Interviewer: The target is a bacterial methionine--tRNA ligase, possibly just one domain of it: MEFKPEITLKDFEKLDIRVATVLEASVVEGSDKLIRLVFDLGNGVKRQILTGMAKWYSPLDCIGKQTLILANLAPRKMMGLFSEGMLLSVGSDNNSKPILILLEDKVENGEEVH

The starting design is a 74-residue minibinder: SNFKSPKSKEELDELFEEFKRLVAESGGKLPAEEVFEVYDLFVGYYFKHPSDETAEMLDYIEEILEAARAREAQ

This is the structural model for those sequences.
């Protein structure tokens, strides 16, 4: 096992990781890999995020899940849609199904991960 | 199916160079379906190993894909 290079607390403080719930999900036309998700971050705040899970998940599998997102990734356009963050997941190497990170208990959307 | 999922950055770079060569050899007329297969492989890699460099490769491939789809829509 080889870890990534060390970082400082300043580096860690730059990451804005939040709890969010999937409100909407849809396939992305013309893509076999992308799912479009809309996350609820609470207080009327929403984020559209594209993720490469379509081979293993349907939109319906995603709706209602409370999970973790990186909220301060610069927006990026993919297939004509903007992605405003990144969904965190486990085991997304080659042919393996990405496993969602779900919370043990339900918490308020928008809670910070520390 | 004509292209193999890259398992490393080196394989990703090789695939990208091969893709650029194929675009050149076809006179910019690769079938949209073939371009899309490459695009989806890079999407898969990007979500496993996100980086600005891979994102830029995706931007390039997407430009080629848009052109191919526009050409085929005539």
């Amino acid at each position: 096992m080889e870890f990534k290079p060390e970082i400082t607390l300043k580096d860690f403080e730059k990451l804005d990781i939040r709890v969010a719930t999937v409100l909407e999900a849809s396939v992305v036309e013309g893509s076999d890999k992308l799912i479009r998700l809309v996350f609820d971050l609470g207080n009327g705040v929403k984020r559209q995020i594209l993720t490469g899970m379509a081979k293993w998940y349907s939109p319906l599998d995603c709706i209602g899940k409370q999970t973790l997102i990186l909220a301060n990734l610069a927006p990026r356009k993919m297939m004509g849609l903007f992605s405003e963050g990144m969904l965190l997941s486990v085991g997304s190497d080659n042919n393996s199904k990405p496993i969602l990170i779900l919370l043990e208990d339900k918490v308020e959307n928008g809670e910070e991960v520390h | 199916s004509n292209f193999k999922s890259p398992k490393s950055k080196e394989e990703l770079d090789e695939l990208f160079e091969e893709f650029k060569r194929l675009v050149a050899e076809s006179g910019g007329k690769l079938p949209a379906e073939e371009v899309f297969e490459v695009y989806d492989l890079f999407v898969g890699y990007y979500f496993k190993h996100p980086s600005d460099e891979t994102a830029e490769m995706l931007d390039y491939i997407e430009e080629i894909l848009e052109a191919a789809r526009a050409r085929e829509a005539q």

Where do they meet?

Designer: The binder's second and third helices lie across target strands bearing Leu50, Thr51 and Arg76 to Met78, and loops including Gly30 to Leu34 and Ser92 to Asn94. All the structures, and every verdict on whether binding rises, falls or holds, are computed rather than measured.

Interviewer: Each variant is compared with the best design so far, the reference. What does mutating binder tyrosine 39 to asparagine do?

Designer: It is predicted to be deleterious. Both side chains touch target Met79, but a small polar amide is probably a poorer partner for methionine than an aromatic ring.

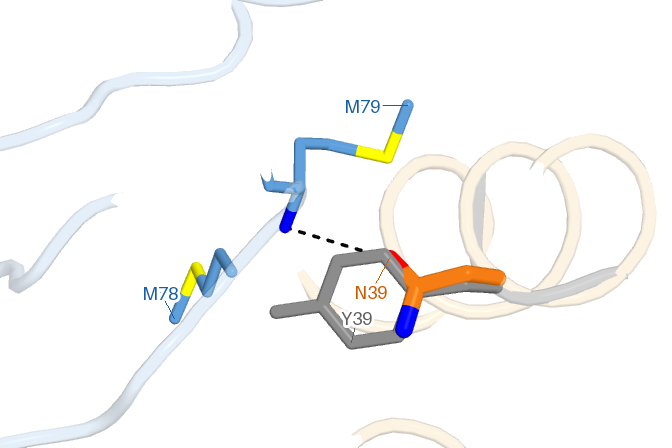
Tyrosine 39 to asparagine near target Met78 and Met79, with the old binder laid onto the new pose, the old side chain gray, the new one orange and target residues blue. Throughout, dashed lines are the polar contacts of just the one model drawn; the discussion ignores those that don't recur across predictions.

Interviewer: And phenylalanine 47 to leucine?

Designer: The modelled interaction gets much weaker. Phe47 nestles against target Leu34, Leu50, Thr51, Gly52 and Met78. With leucine no reliable pose emerges, suggesting that a smaller hydrophobic group cannot fill that space.

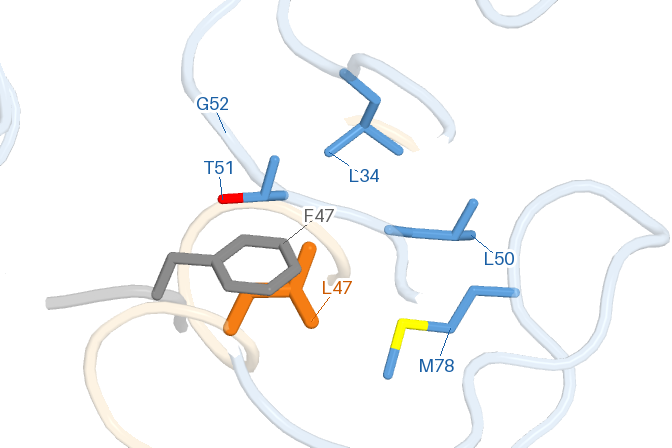
Phenylalanine 47 to leucine, with target Leu34, Leu50, Thr51, Gly52 and Met78.

Interviewer: What about phenylalanine 36 to lysine?

Designer: That is predicted to be beneficial, and becomes the reference. The ring rested against target Gly30 and Ser31, whereas lysine forms a salt bridge with target Asp32. A positive charge plausibly suits this acidic spot, which also lies close to the binder's Asp40.

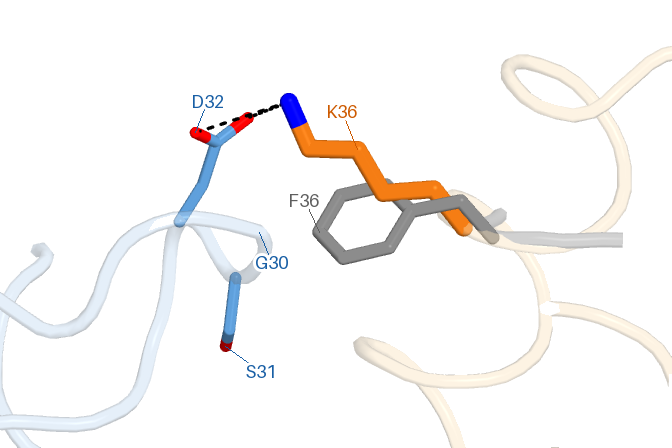
Phenylalanine 36 to lysine, with target Gly30, Ser31 and Asp32.

Interviewer: Aspartate 40 to glutamate, together with glycine 44 to alanine?

Designer: The pair is predicted to be neutral and is not kept. Glutamate preserves the hydrogen bonds to target Ser31 and the Asp32 backbone, but also the like charge near Asp32. Ala44 touches target Lys33, which glycine only grazed, with no evident net gain.

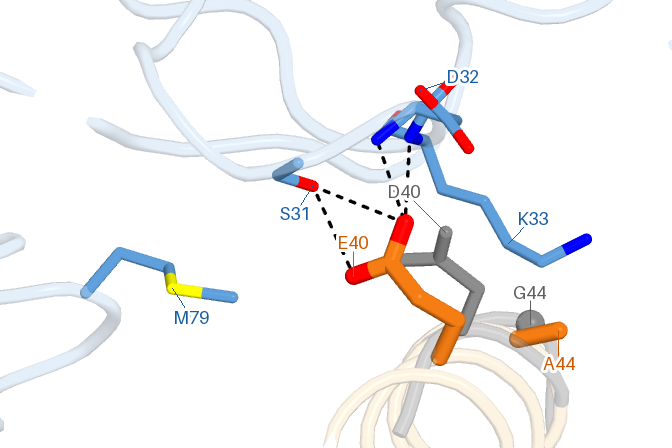
Aspartate 40 to glutamate and glycine 44 to alanine, with target Ser31, Asp32, Lys33 and Met79.

Interviewer: Phenylalanine 47 to isoleucine?

Designer: Strongly deleterious, by the prediction, with no trustworthy pose. In this reference the ring also reaches target Met86, and a branched side chain probably cannot reproduce its broad, flat contact.

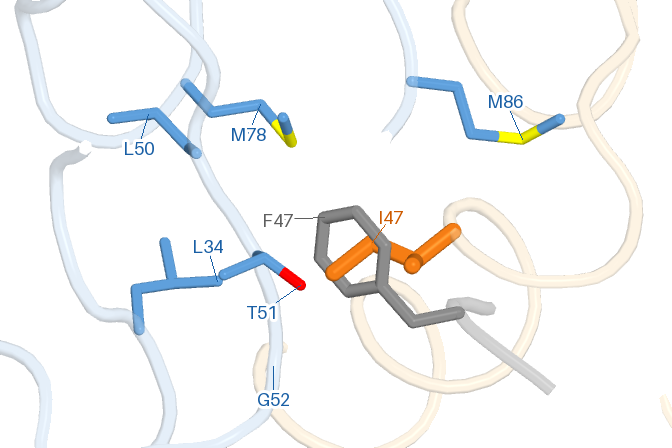
Phenylalanine 47 to isoleucine, with target Leu34, Leu50, Thr51, Gly52, Met78 and Met86.

Interviewer: How does tyrosine 39 to phenylalanine fare?

Designer: The modelled interaction is about unchanged, so tyrosine stays. Phenylalanine still meets target Met79 and adds Leu34. Given the asparagine result, the ring seems to matter more than the hydroxyl.

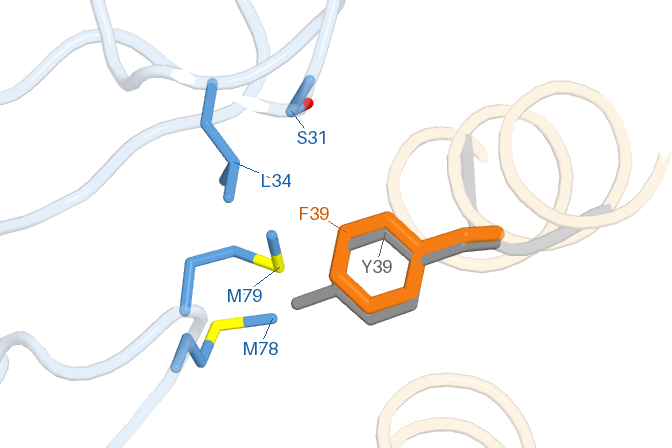
Tyrosine 39 to phenylalanine, with target Ser31, Leu34, Met78 and Met79.

Interviewer: And phenylalanine 47 to leucine, now with Lys36 present?

Designer: Again the modelled interaction weakens sharply, and the binder cannot be placed with confidence. Lys36 apparently cannot make up for losing the ring.

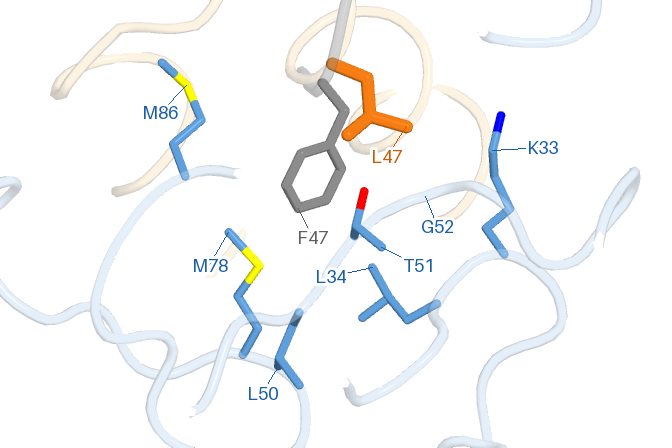
Phenylalanine 47 to leucine, with target Lys33, Leu34, Leu50, Thr51, Gly52, Met78 and Met86.

Interviewer: Tyrosine 39 to tryptophan, plus phenylalanine 47 to isoleucine?

Designer: This variant is predicted to be highly deleterious, and its pose is uncertain. Ile47 alone does similar damage, so we cannot tell whether tryptophan suits target Met79.

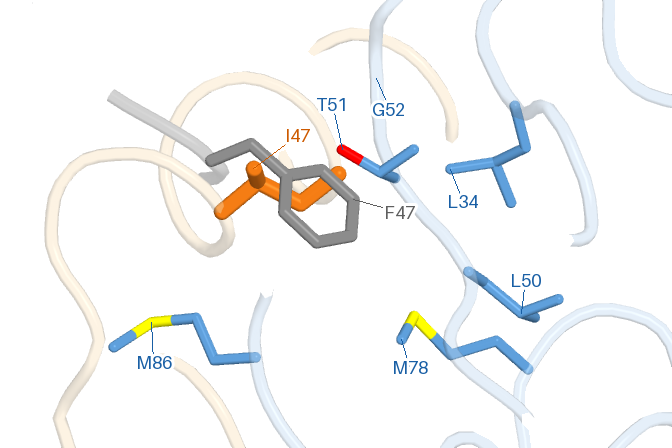
Phenylalanine 47 to isoleucine, with target Leu34, Leu50, Thr51, Gly52, Met78 and Met86.

Interviewer: What happens with leucine 65 to tyrosine?

Designer: The modelled interaction gets stronger, making this the reference. Leucine hardly reached target Gly30 and Met79. The longer tyrosine lies against both and hydrogen bonds to the Gly30 backbone, probably benefiting from both ring and hydroxyl. Meanwhile, binder Arg69 leaves Gly30 for a salt bridge with target Glu29.

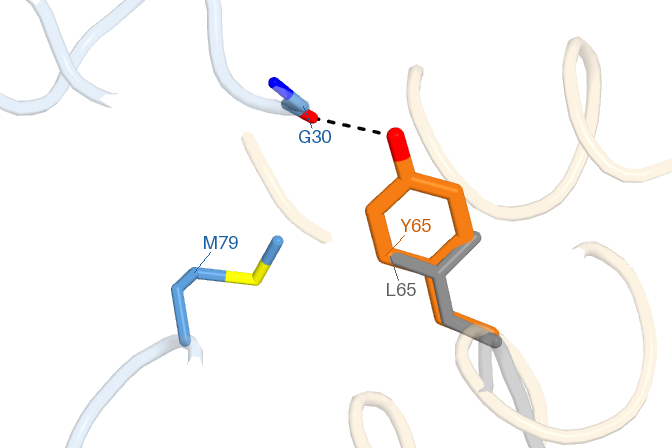
Leucine 65 to tyrosine, with target Gly30 and Met79.

Interviewer: Lysine 36 to methionine, with phenylalanine 47 to lysine?

Designer: Together they are predicted to be severely deleterious, leaving no dependable pose. Methionine cannot form the salt bridge to target Asp32, and lysine brings charge to a largely hydrophobic patch. Either could contribute.

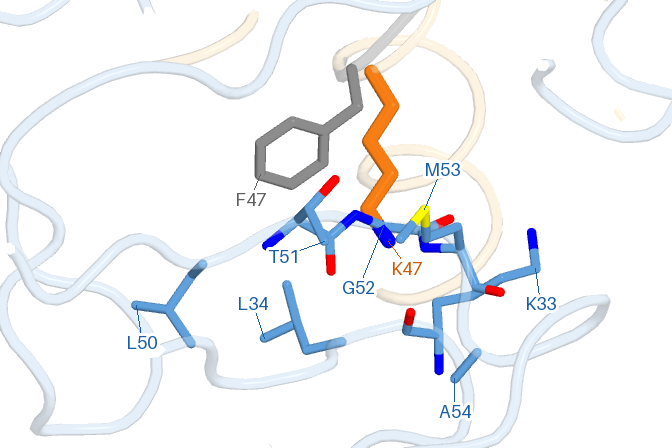
Phenylalanine 47 to lysine, with the variant laid onto the earlier design's pose beside target Lys33, Leu34 and Leu50 to Ala54.

Interviewer: Phenylalanine 47 to glycine, with alanine 55 to glutamate?

Designer: The modelled interaction is far weaker, again without a credible pose. Ala55 had a backbone hydrogen bond to target Arg76, but removing the ring at 47 could well explain the loss, so glutamate's own effect is unknown.

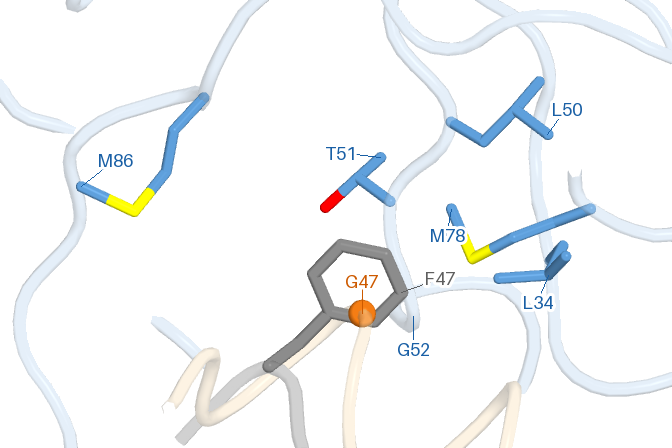
Phenylalanine 47 to glycine, with target Leu34, Leu50, Thr51, Gly52, Met78 and Met86.

Interviewer: Lysine 7 to asparagine, and lysine 48 to arginine?

Designer: The combination is predicted to be beneficial, and both enter the reference. Lys7 only brushed target Asn95, while Asn7 hydrogen bonds to Asp93 and the Asn94 backbone. Lys48 leaned on target Gly91 to Asp93, while Arg48 hydrogen bonds to Asn94 and the backbones of Gly91, Asp93 and Ser96, and touches Pro98. Arginine's many hydrogen bond donors should suit such a loop, but neither mutation can claim the credit alone.

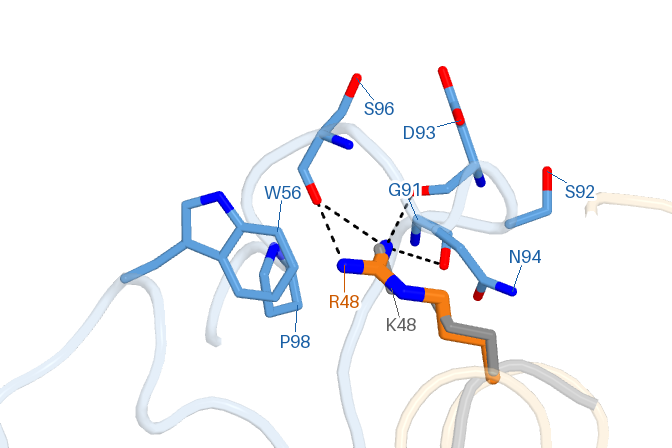
Lysine 48 to arginine, with target Trp56, Gly91 to Asn94, Ser96 and Pro98.

Interviewer: Aspartate 40 to alanine?

Designer: The modelled interaction gets much weaker. Alanine still touches target Lys33, but the hydrogen bonds to Ser31 and the Asp32 backbone disappear. Binder Lys36 also loses its salt bridge, and Asn7 its hydrogen bonds. The acid's interactions seem to outweigh any repulsion from target Asp32.

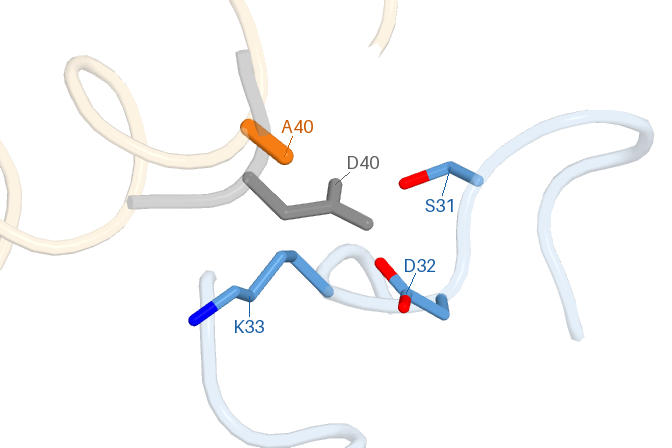
Aspartate 40 to alanine, with target Ser31, Asp32 and Lys33.

Interviewer: Tyrosine 46 to isoleucine, with glutamate 62 to leucine?

Designer: A strongly deleterious pair, according to the prediction. Tyr46 lay against target Met86, whereas isoleucine makes no lasting contact. Leu62 touches target Lys77 and Met79 but cannot make glutamate's hydrogen bond to the Met79 backbone. Either loss may matter.

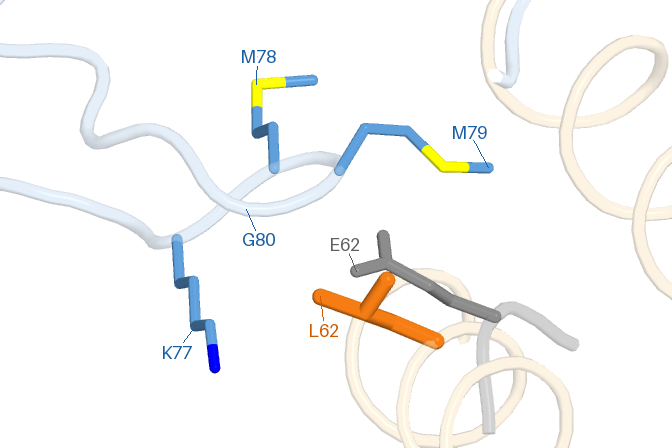
Glutamate 62 to leucine, with target Lys77, Met78, Met79 and Gly80.

Interviewer: Proline 50 to isoleucine?

Designer: The modelled interaction weakens. Isoleucine still meets target Met86, but binder Tyr46 no longer does, and Arg48 loses its hydrogen bond to target Asn94. Proline's rigidity may help position these neighbours.

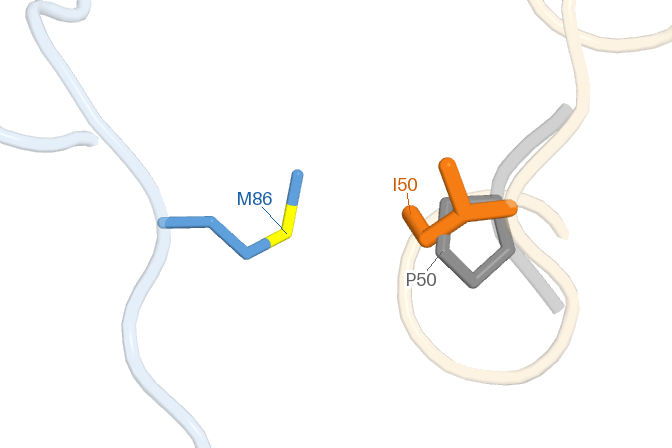
Proline 50 to isoleucine, with target Met86.

Interviewer: Tyrosine 45 to tryptophan, with alanine 55 to proline?

Designer: That is predicted to be deleterious. Tryptophan only skims target Asn94, where tyrosine sat snugly, and binder Asn7 and Arg48 lose hydrogen bonds to that loop. Pro55 makes a backbone hydrogen bond to target Arg76, which alanine scarcely touched in this reference. The disturbed loop contacts may explain the decline, but the mutations cannot be separated.

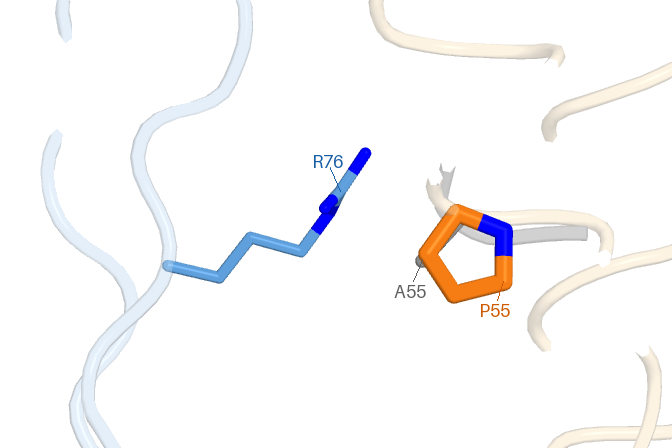
Alanine 55 to proline, with target Arg76.

Interviewer: Which design is best overall?

Designer: The one carrying Asn7, Lys36, Arg48 and Tyr65. Its predicted binding is far stronger than the starting design's, and its interface is modelled with confidence.

Its sequence is: SNFKSPNSKEELDELFEEFKRLVAESGGKLPAEEVKEVYDLFVGYYFRHPSDETAEMLDYIEEIYEAARAREAQ

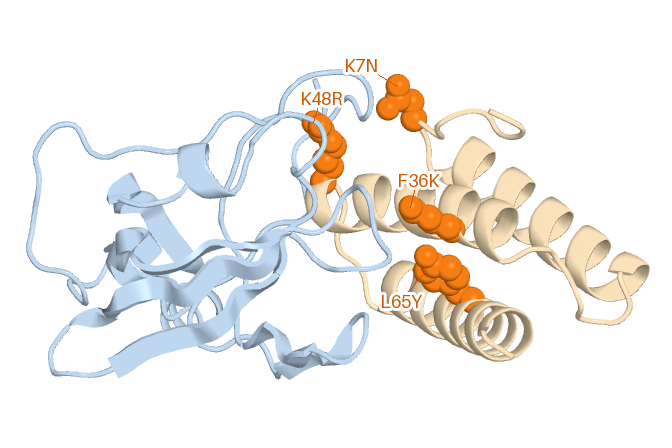
The final complex, with the target pale blue, the binder pale orange and side chains that differ from the start as orange spheres.

Interviewer: So what does this target want from a binder?

Designer: The predictions favor phenylalanine at binder position 47, against target Leu34, Leu50, Met78 and Met86, with an aromatic ring at 39 and tyrosine at 65 meeting target Met79. They favor lysine at 36 for target Asp32, an acid at 40 for target Ser31, and the Asn7 and Arg48 pairing for the target's Gly91 to Ser96 loop. They also support keeping binder Pro50 and, less certainly, Tyr45, Tyr46 and Glu62. What they disfavor is asparagine at 39, alanine at 40 and trading the ring at 47 for an aliphatic side chain.